The binder covered a patch of a Bacteroidota diguanylate cyclase where helices, a strand and their connecting loops meet. Isoleucine, valine and threonine side chains lay across this surface, with lysines toward one end and acidic residues toward the other.

Target sequence: MKSEQYKEALGQIETLIEEETDLIAGLSNIAAILHNSFKFWWTGFYLVKSENERDVLVVGPFQGPVACNRIQNGKGICGTAWKTKGTIIVDNVHEVENHIACSEESKSEIVVPLISDNVVVGVLDVDSERFSCFNEVDQQYLEQISQLITKKLWS

Starting minibinder, 68 residues: QEESELDELKRILEELLREAAAQGDDSAVIPIRPVLRLAEDDDESDADLRDMIRIIIASYKRRRRRRQ

The predicted pose of the binder on its target:
Amino acid sequence: MKSEQYKEALGQIETLIEEETDLIAGLSNIAAILHNSFKFWWTGFYLVKSENERDVLVVGPFQGPVACNRIQNGKGICGTAWKTKGTIIVDNVHEVENHIACSEESKSEIVVPLISDNVVVGVLDVDSERFSCFNEVDQQYLEQISQLITKKLWS
Amino acid sequence: QEESELDELKRILEELLREAAAQGDDSAVIPIRPVLRLAEDDDESDADLRDMIRIIIASYKRRRRRRQ
Repeated sequence: MKSEQYKEALGQIETLIEEETDLIAGLSNIAAILHNSFKFWWTGFYLVKSENERDVLVVGPFQGPVACNRIQNGKGICGTAWKTKGTIIVDNVHEVENHIACSEESKSEIVVPLISDNVVVGVLDVDSERFSCFNEVDQQYLEQISQLITKKLWS
Repeated sequence: QEESELDELKRILEELLREAAAQGDDSAVIPIRPVLRLAEDDDESDADLRDMIRIIIASYKRRRRRRQ
């Protein structure tokens, strides 16, 4: 069932970005598709930007409540996914003692790095107000979506 | 007492890496290896490294619960 919902969303995303070349337009609508298809609490992107000779994740297009503007490399769940180049799933964000909660209602989270030519260019971050919302099905499809994103929107 | 919390966390992470690799669980292996490599290079503060290791351990232990 969740697998079928992901297949439908993936088809919508493929159609959406087939002719889209603008990063913000593409990411904005992808966040909306995922957010509305699954009723996630927060769905969005952080993008790696160079600021004052350092790289930092800066919030990009998203759906949901107000979020942190910036996340340092290696900090929190998003920063860990960035640093390690791997997807991180946390069933209960309260079990991560130094979790920086940008949304007070978040209980579980999946973060998928966006990787272009072996470089992390951003992360796809999805939060739920329920515990244990995400598993390997979410990982499989969100990783496929992230690969499609970087293939089409990062040259 | 002389074993730091970080040394304990590294040992646990190394054990989880061996377990994940033996099971062919590439999704678990991918985030573990870079963190162990960072511990060798002194590029991160001990506090930041501990925090990343705890996140990864939490993420991997959920996989173990699901395999019951």

The binder's third helix made most of the contacts. Its Met52, Ile55 and Ile56 gathered around target Thr80, while Asp48 paired with target Lys75, and Arg62 and Arg65 with target Asp91. The second helix contributed Pro31, Pro34 and Leu38, and the following loop supplied Glu44. All structures, and all verdicts on whether a replacement strengthened, weakened or maintained binding, were computed rather than measured.

## Trial 1: P31F/I55H

The pair P31F/I55H ranked far lower than the starting design and was dropped. Binder Pro31 had rested against target Ile88, and binder Ile55 among target Gly76, Ile77, Thr80 and Val96. The variant could not be placed reliably on the target. A polar histidine may have suited that largely nonpolar site poorly, but the bulky phenylalanine could also have been responsible.

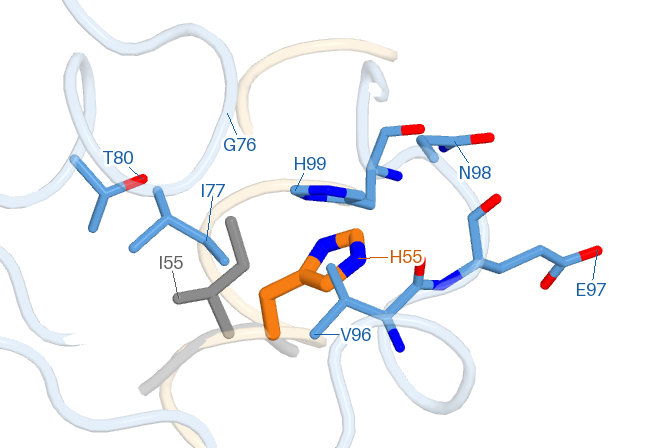
I55H, with the variant laid onto the earlier design's pose, showing the old side chain in gray, the new one in orange and target residues including Ile77, Thr80 and Val96 in blue. Throughout, dashed lines are the polar contacts of just the one model drawn; only those that persist from model to model count as bonds in the text.

## Trial 2: M52Q/R66E

Together, M52Q/R66E were expected to hurt, so the starting design stayed. Binder Met52 had lain against target Gly74, Thr80 and Lys83, and binder Arg66 against target Asn135. No dependable pose emerged afterward. Either making a packing side chain polar or introducing negative charge near target Glu136 might explain the decline.

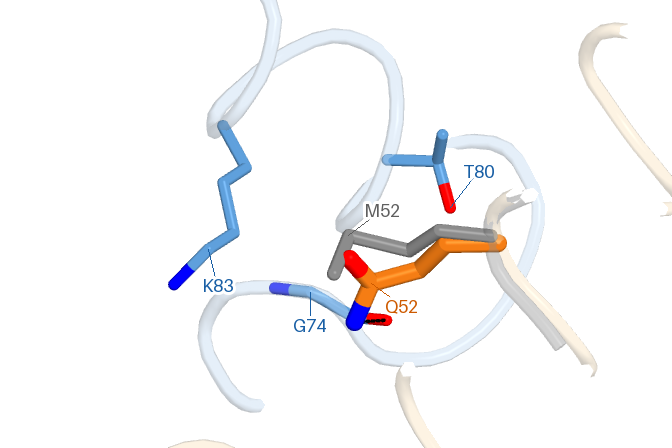
M52Q beside target Gly74, Thr80 and Lys83.

## Trial 3: P31I

P31I was predicted to be advantageous and gave the best design so far. In the binder's second helix, proline had contacted only target Ile88, whereas isoleucine also reached Thr84 and Gly86. The branched hydrocarbon probably covered this patch more fully, outweighing the loss of contact between binder Arg66 and target Asn135.

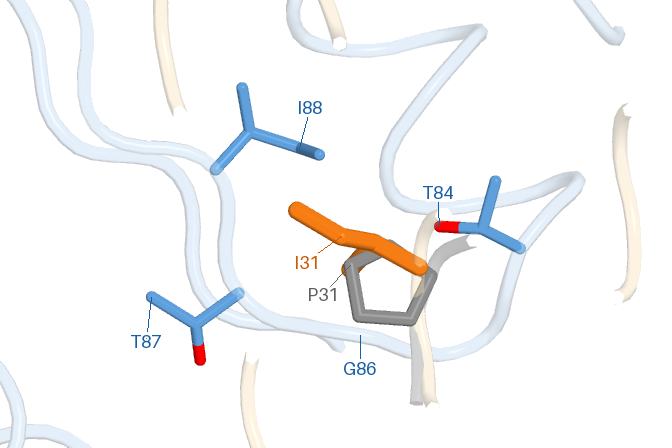
P31I with target Thr84, Gly86, Thr87 and Ile88.

## Trial 4: R62H

With R62H added, the design ranked higher, and the replacement was kept alongside Ile31. Arg62, in the binder's third helix, had leaned on target Ile89 and Asp91 and formed salt bridges with Asp91 and Glu136. Histidine gave up those bridges but retained the packing, added contact with target Asn135 and hydrogen-bonded to Asp91. A compact ring may have fitted here better than a long, flexible charged chain.

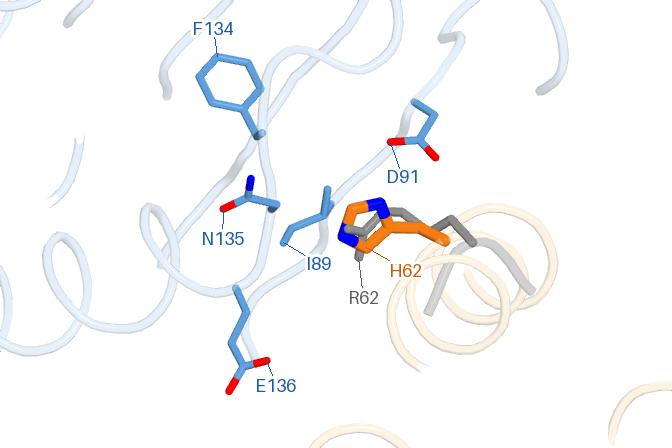
R62H among target Ile89, Asp91, Asn135 and Glu136.

## Trial 5: E44D

The loop replacement E44D was predicted to be damaging and was not kept. Binder Glu44 had formed a salt bridge with target Lys83, but aspartate found no lasting partner. It carries the same charge on a chain one carbon shorter, which suggests that reach mattered. Binder Pro34, Leu38 and Met52 also lost their respective contacts with target Thr84, Lys83 and Gly74.

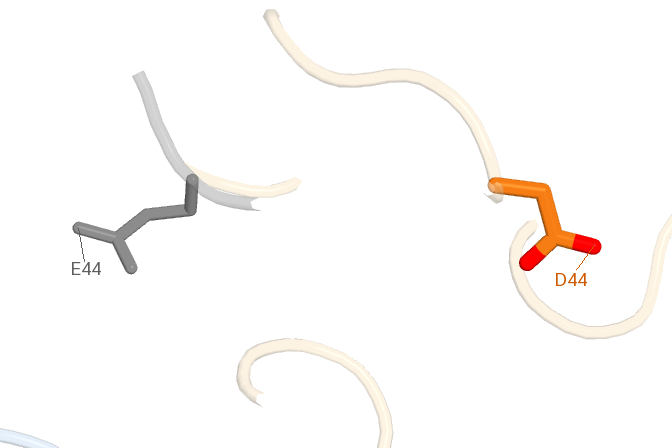
E44D, with the old binder laid onto the new pose and no target residue near enough to be drawn.

## Trial 6: D51Q

D51Q was predicted to be tolerated, ranking about level with the best design so far, which retained Asp51. That third-helix aspartate by now only grazed target Glu97 and Asn98. Glutamine reached the backbone of target Gly76 with a hydrogen bond, and binder Arg66 gained contact with target Glu136. A new hydrogen bond need not bring a net gain, perhaps because its partners must first give up bonds to water.

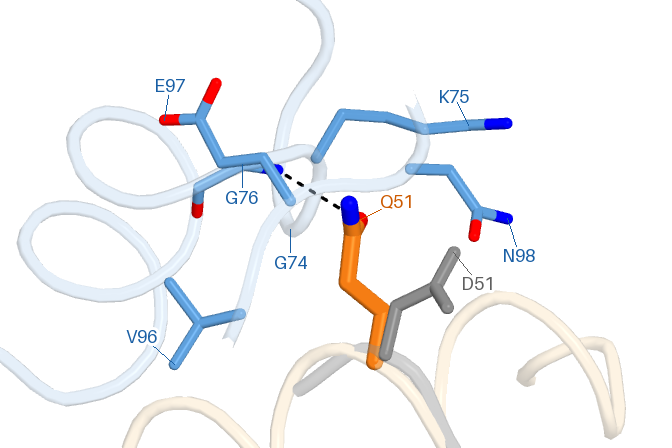
D51Q near target Gly76, Glu97 and Asn98.

## Trial 7: I55F/A58L

Enlarging two third-helix side chains with I55F/A58L was expected to hurt badly, and neither was retained. Binder Ile55 had nestled among target Gly76, Ile77, Thr80 and Val96, while binder Ala58 had only brushed target Ile89 and Val96. The variant's placement was uncertain. Crowding was a plausible cause, though it could not be assigned to either replacement alone.

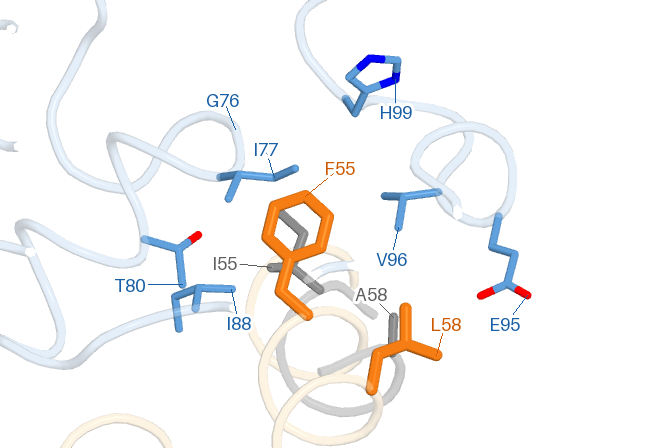
I55F/A58L with target residues including Ile77, Thr80, Ile88 and Val96.

## Trial 8: I31S

I31S ranked far lower, leaving Ile31 in place. Isoleucine had spanned target Thr84, Gly86 and Ile88, but the small, polar serine kept just a faint contact with Thr84. Binder Pro34 also lost its hold on Thr84. New contacts from binder Ile55 to target Ile88 and from binder Arg66 to target Glu136 did not compensate. Like the comparison with proline, this pointed to a need for nonpolar coverage at position 31.

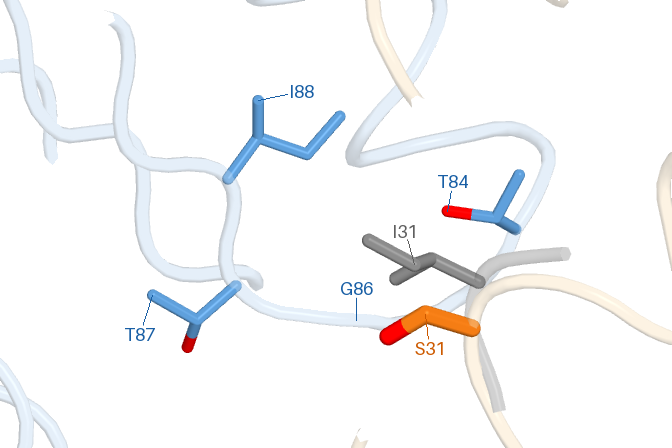
I31S facing target Thr84, Gly86, Thr87 and Ile88.

## Trial 9: E44D/R65Q

The combination E44D/R65Q was predicted to be damaging and was set aside. Binder residue 44 again lost its salt bridge to target Lys83, and neutral Gln65 merely skimmed target Asp91, with which arginine had paired. Binder Pro34 parted from target Thr84, while binder Arg66 met target Glu136. Since E44D had ranked lower by itself, any separate cost of R65Q remained unclear.

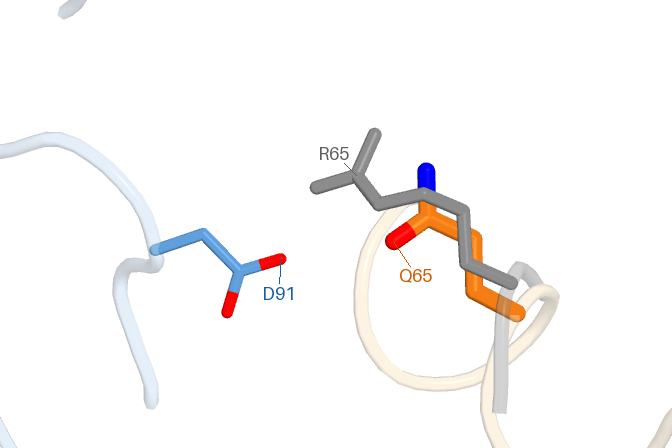
R65Q beside target Asp91.

## Trial 10: D48A

D48A was expected to hurt, and the aspartate stayed. From the binder's third helix, Asp48 had both lain against target Lys75 and formed a salt bridge with it. Alanine, short and uncharged, made only marginal contact with target Gly74. The links from binder Glu44 to target Lys83 and from binder Pro34 to target Thr84 also disappeared, suggesting that Asp48 steadied this end of the interface.

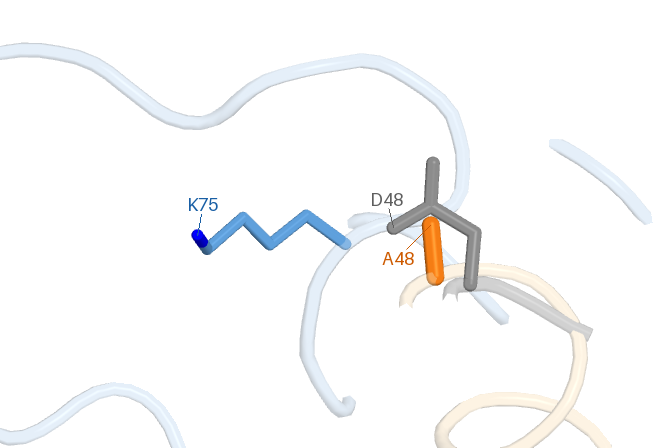
D48A next to target Lys75.

## Trial 11: D51T

The D51T variant ranked lower and was discarded. Binder Asp51 had been in light contact with target Glu97 and Asn98, and threonine grazed only Glu97. Binder Arg66 gained a hydrogen bond to the backbone of target Phe134. These contacts did not explain the decline, although threonine's branching close to the backbone may have suited the helix poorly.

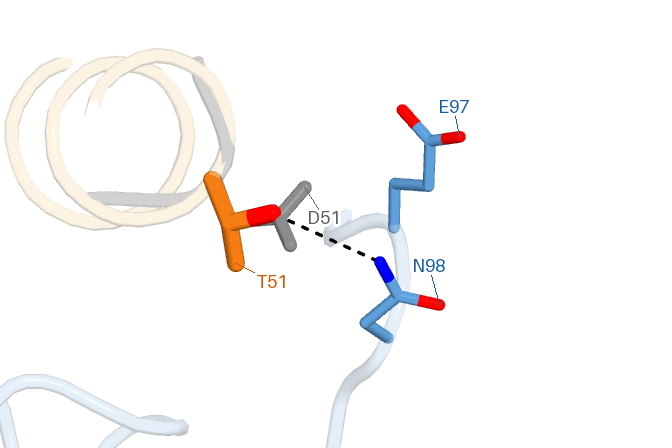
D51T with target Glu97 and Asn98.

## Trial 12: I55V

Trimming a side chain with I55V was predicted to be tolerated, and without a clear gain Ile55 remained. Valine still met target Ile77 and Thr80 but no longer Gly76 or Val96, and binder Asp48 lost its packing against target Lys75. The site apparently accepted a slightly smaller aliphatic residue that preserved the contacts with Ile77 and Thr80.

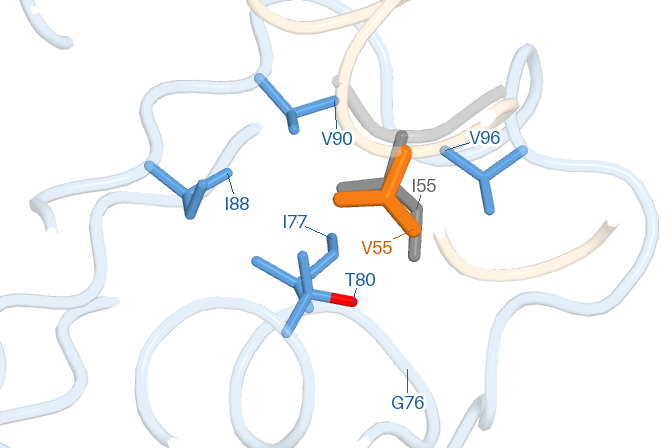
I55V among target Gly76, Ile77, Thr80 and Val96.

## Trial 13: R54K/R63Y

R54K/R63Y was expected to help, and both joined Ile31 and His62 in the best design so far. At binder position 54, lysine brushed target Val96 as arginine had. Binder Arg63 had by this stage been hydrogen-bonded to the backbone of target Thr87, and tyrosine kept such a bond while also settling against target Ile89. Binder Arg66 gained packing with target Glu136 and a hydrogen bond to Gln139, while binder His62 lost contact with target Asn135. The aromatic ring offered a plausible explanation, but neither replacement was tested alone.

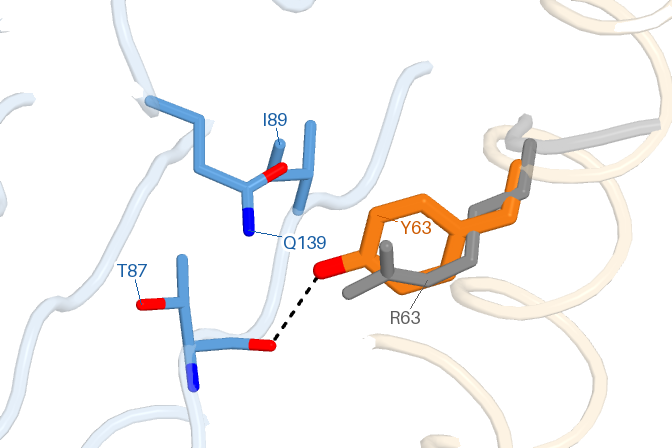
R63Y with target Thr87, Ile89 and Gln139.

## Trial 14: E44D/D51Q

On this background, E44D/D51Q was predicted to be severely damaging and was not adopted. Binder Asp44 lacked the bridge to target Lys83, and Gln51 only skirted target Val96, Glu97 and Asn98. Farther away, binder Tyr63 lost its packing with target Ile89, and binder Arg66 its bond to Gln139, although binder His62 gained contacts with target Asn135 and the Phe134 backbone. The drop exceeded what either replacement had caused earlier, so their effects may have depended on each other or on the background.

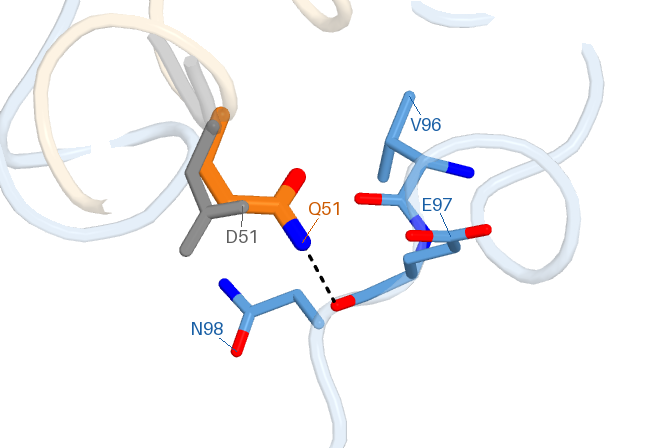
D51Q beside target Val96, Glu97 and Asn98.

## Trial 15: A39L/D51Q

A39L/D51Q ranked far lower, and the best design so far was unchanged. Neither alanine nor leucine at position 39, in the binder's second helix, made steady contact with the target. Binder Gln51 hydrogen-bonded to the backbone of target Gly76, and binder His62 regained target Asn135. Nothing in these contacts accounted for the fall. Leucine might have disturbed the binder's own packing, but it was never tried alone.

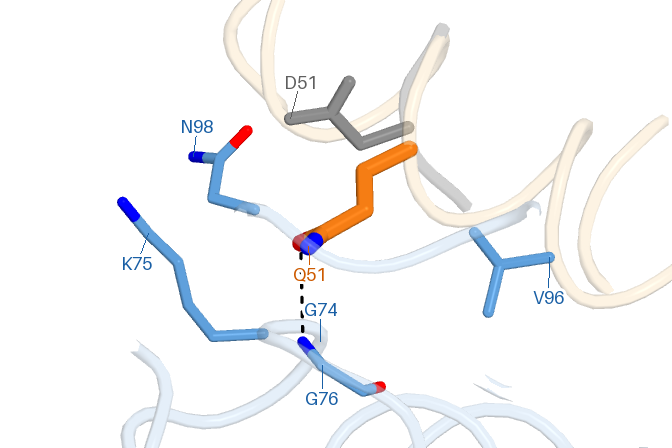
D51Q near target Lys75, Gly76, Val96 and Asn98.

## Trial 16: I30T/Y63H

The replacements I30T/Y63H were expected to hurt and were left out. Binder residue 30 stayed at the fringe of target Thr84, Lys85 and Gly86 with either side chain. Binder His63 lost tyrosine's bond to the target Thr87 backbone and its packing against Ile89, and scarcely reached Gln139. The shorter ring probably could not span the same site, though a contribution from I30T could not be excluded.

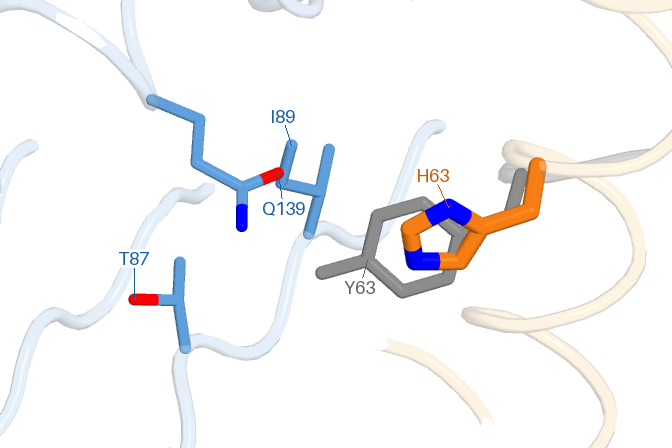
Y63H facing target Thr87, Ile89 and Gln139.

## The resulting design

The best design overall carried P31I/R54K/R62H/R63Y. It ranked far higher than the start, and its interface was predicted with confidence.

Final sequence: QEESELDELKRILEELLREAAAQGDDSAVIIIRPVLRLAEDDDESDADLRDMIKIIIASYKHYRRRRQ

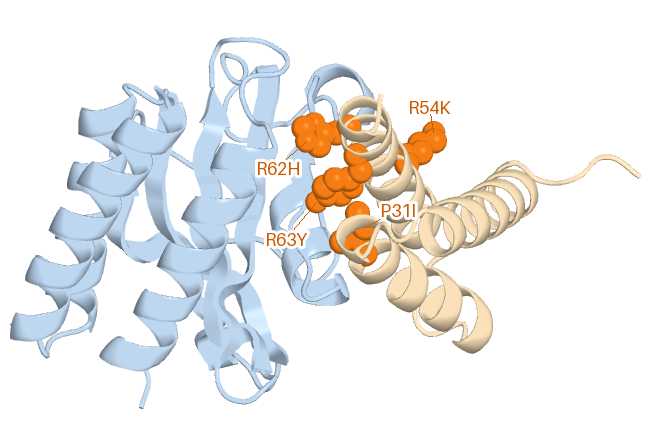
The whole final complex, with the target in pale blue, the binder in pale orange and the side chains that differ from the start as orange spheres.

The predictions favored a nonpolar center: binder Ile31 across target Thr84, Gly86 and Ile88, and binder Met52, Ile55 and Ile56 around target Thr80, with valine also acceptable at 55. Along the target's strand they favored rings able both to pack and to hydrogen-bond, namely binder His62 by target Asp91 and Tyr63, introduced together with Lys54, by target Thr87 and Ile89. Binder Ser59, never varied, bonded to the backbone of target Ile89.

At the edges, the predictions favored complementary charges with enough reach: binder Glu44 for target Lys83 and binder Asp48 for target Lys75. Binder Arg65 and Arg66 paired with target Asp91 and Glu136, though their individual worth was not isolated. The clearest changes to avoid were a small polar residue at 31, a shorter acid at 44, loss of the acid at 48 and threonine at 51. On the less direct evidence of paired replacements, the predictions also disfavored rings at 55, added bulk at 39 or 58, a polar side chain at 52 and histidine at 63.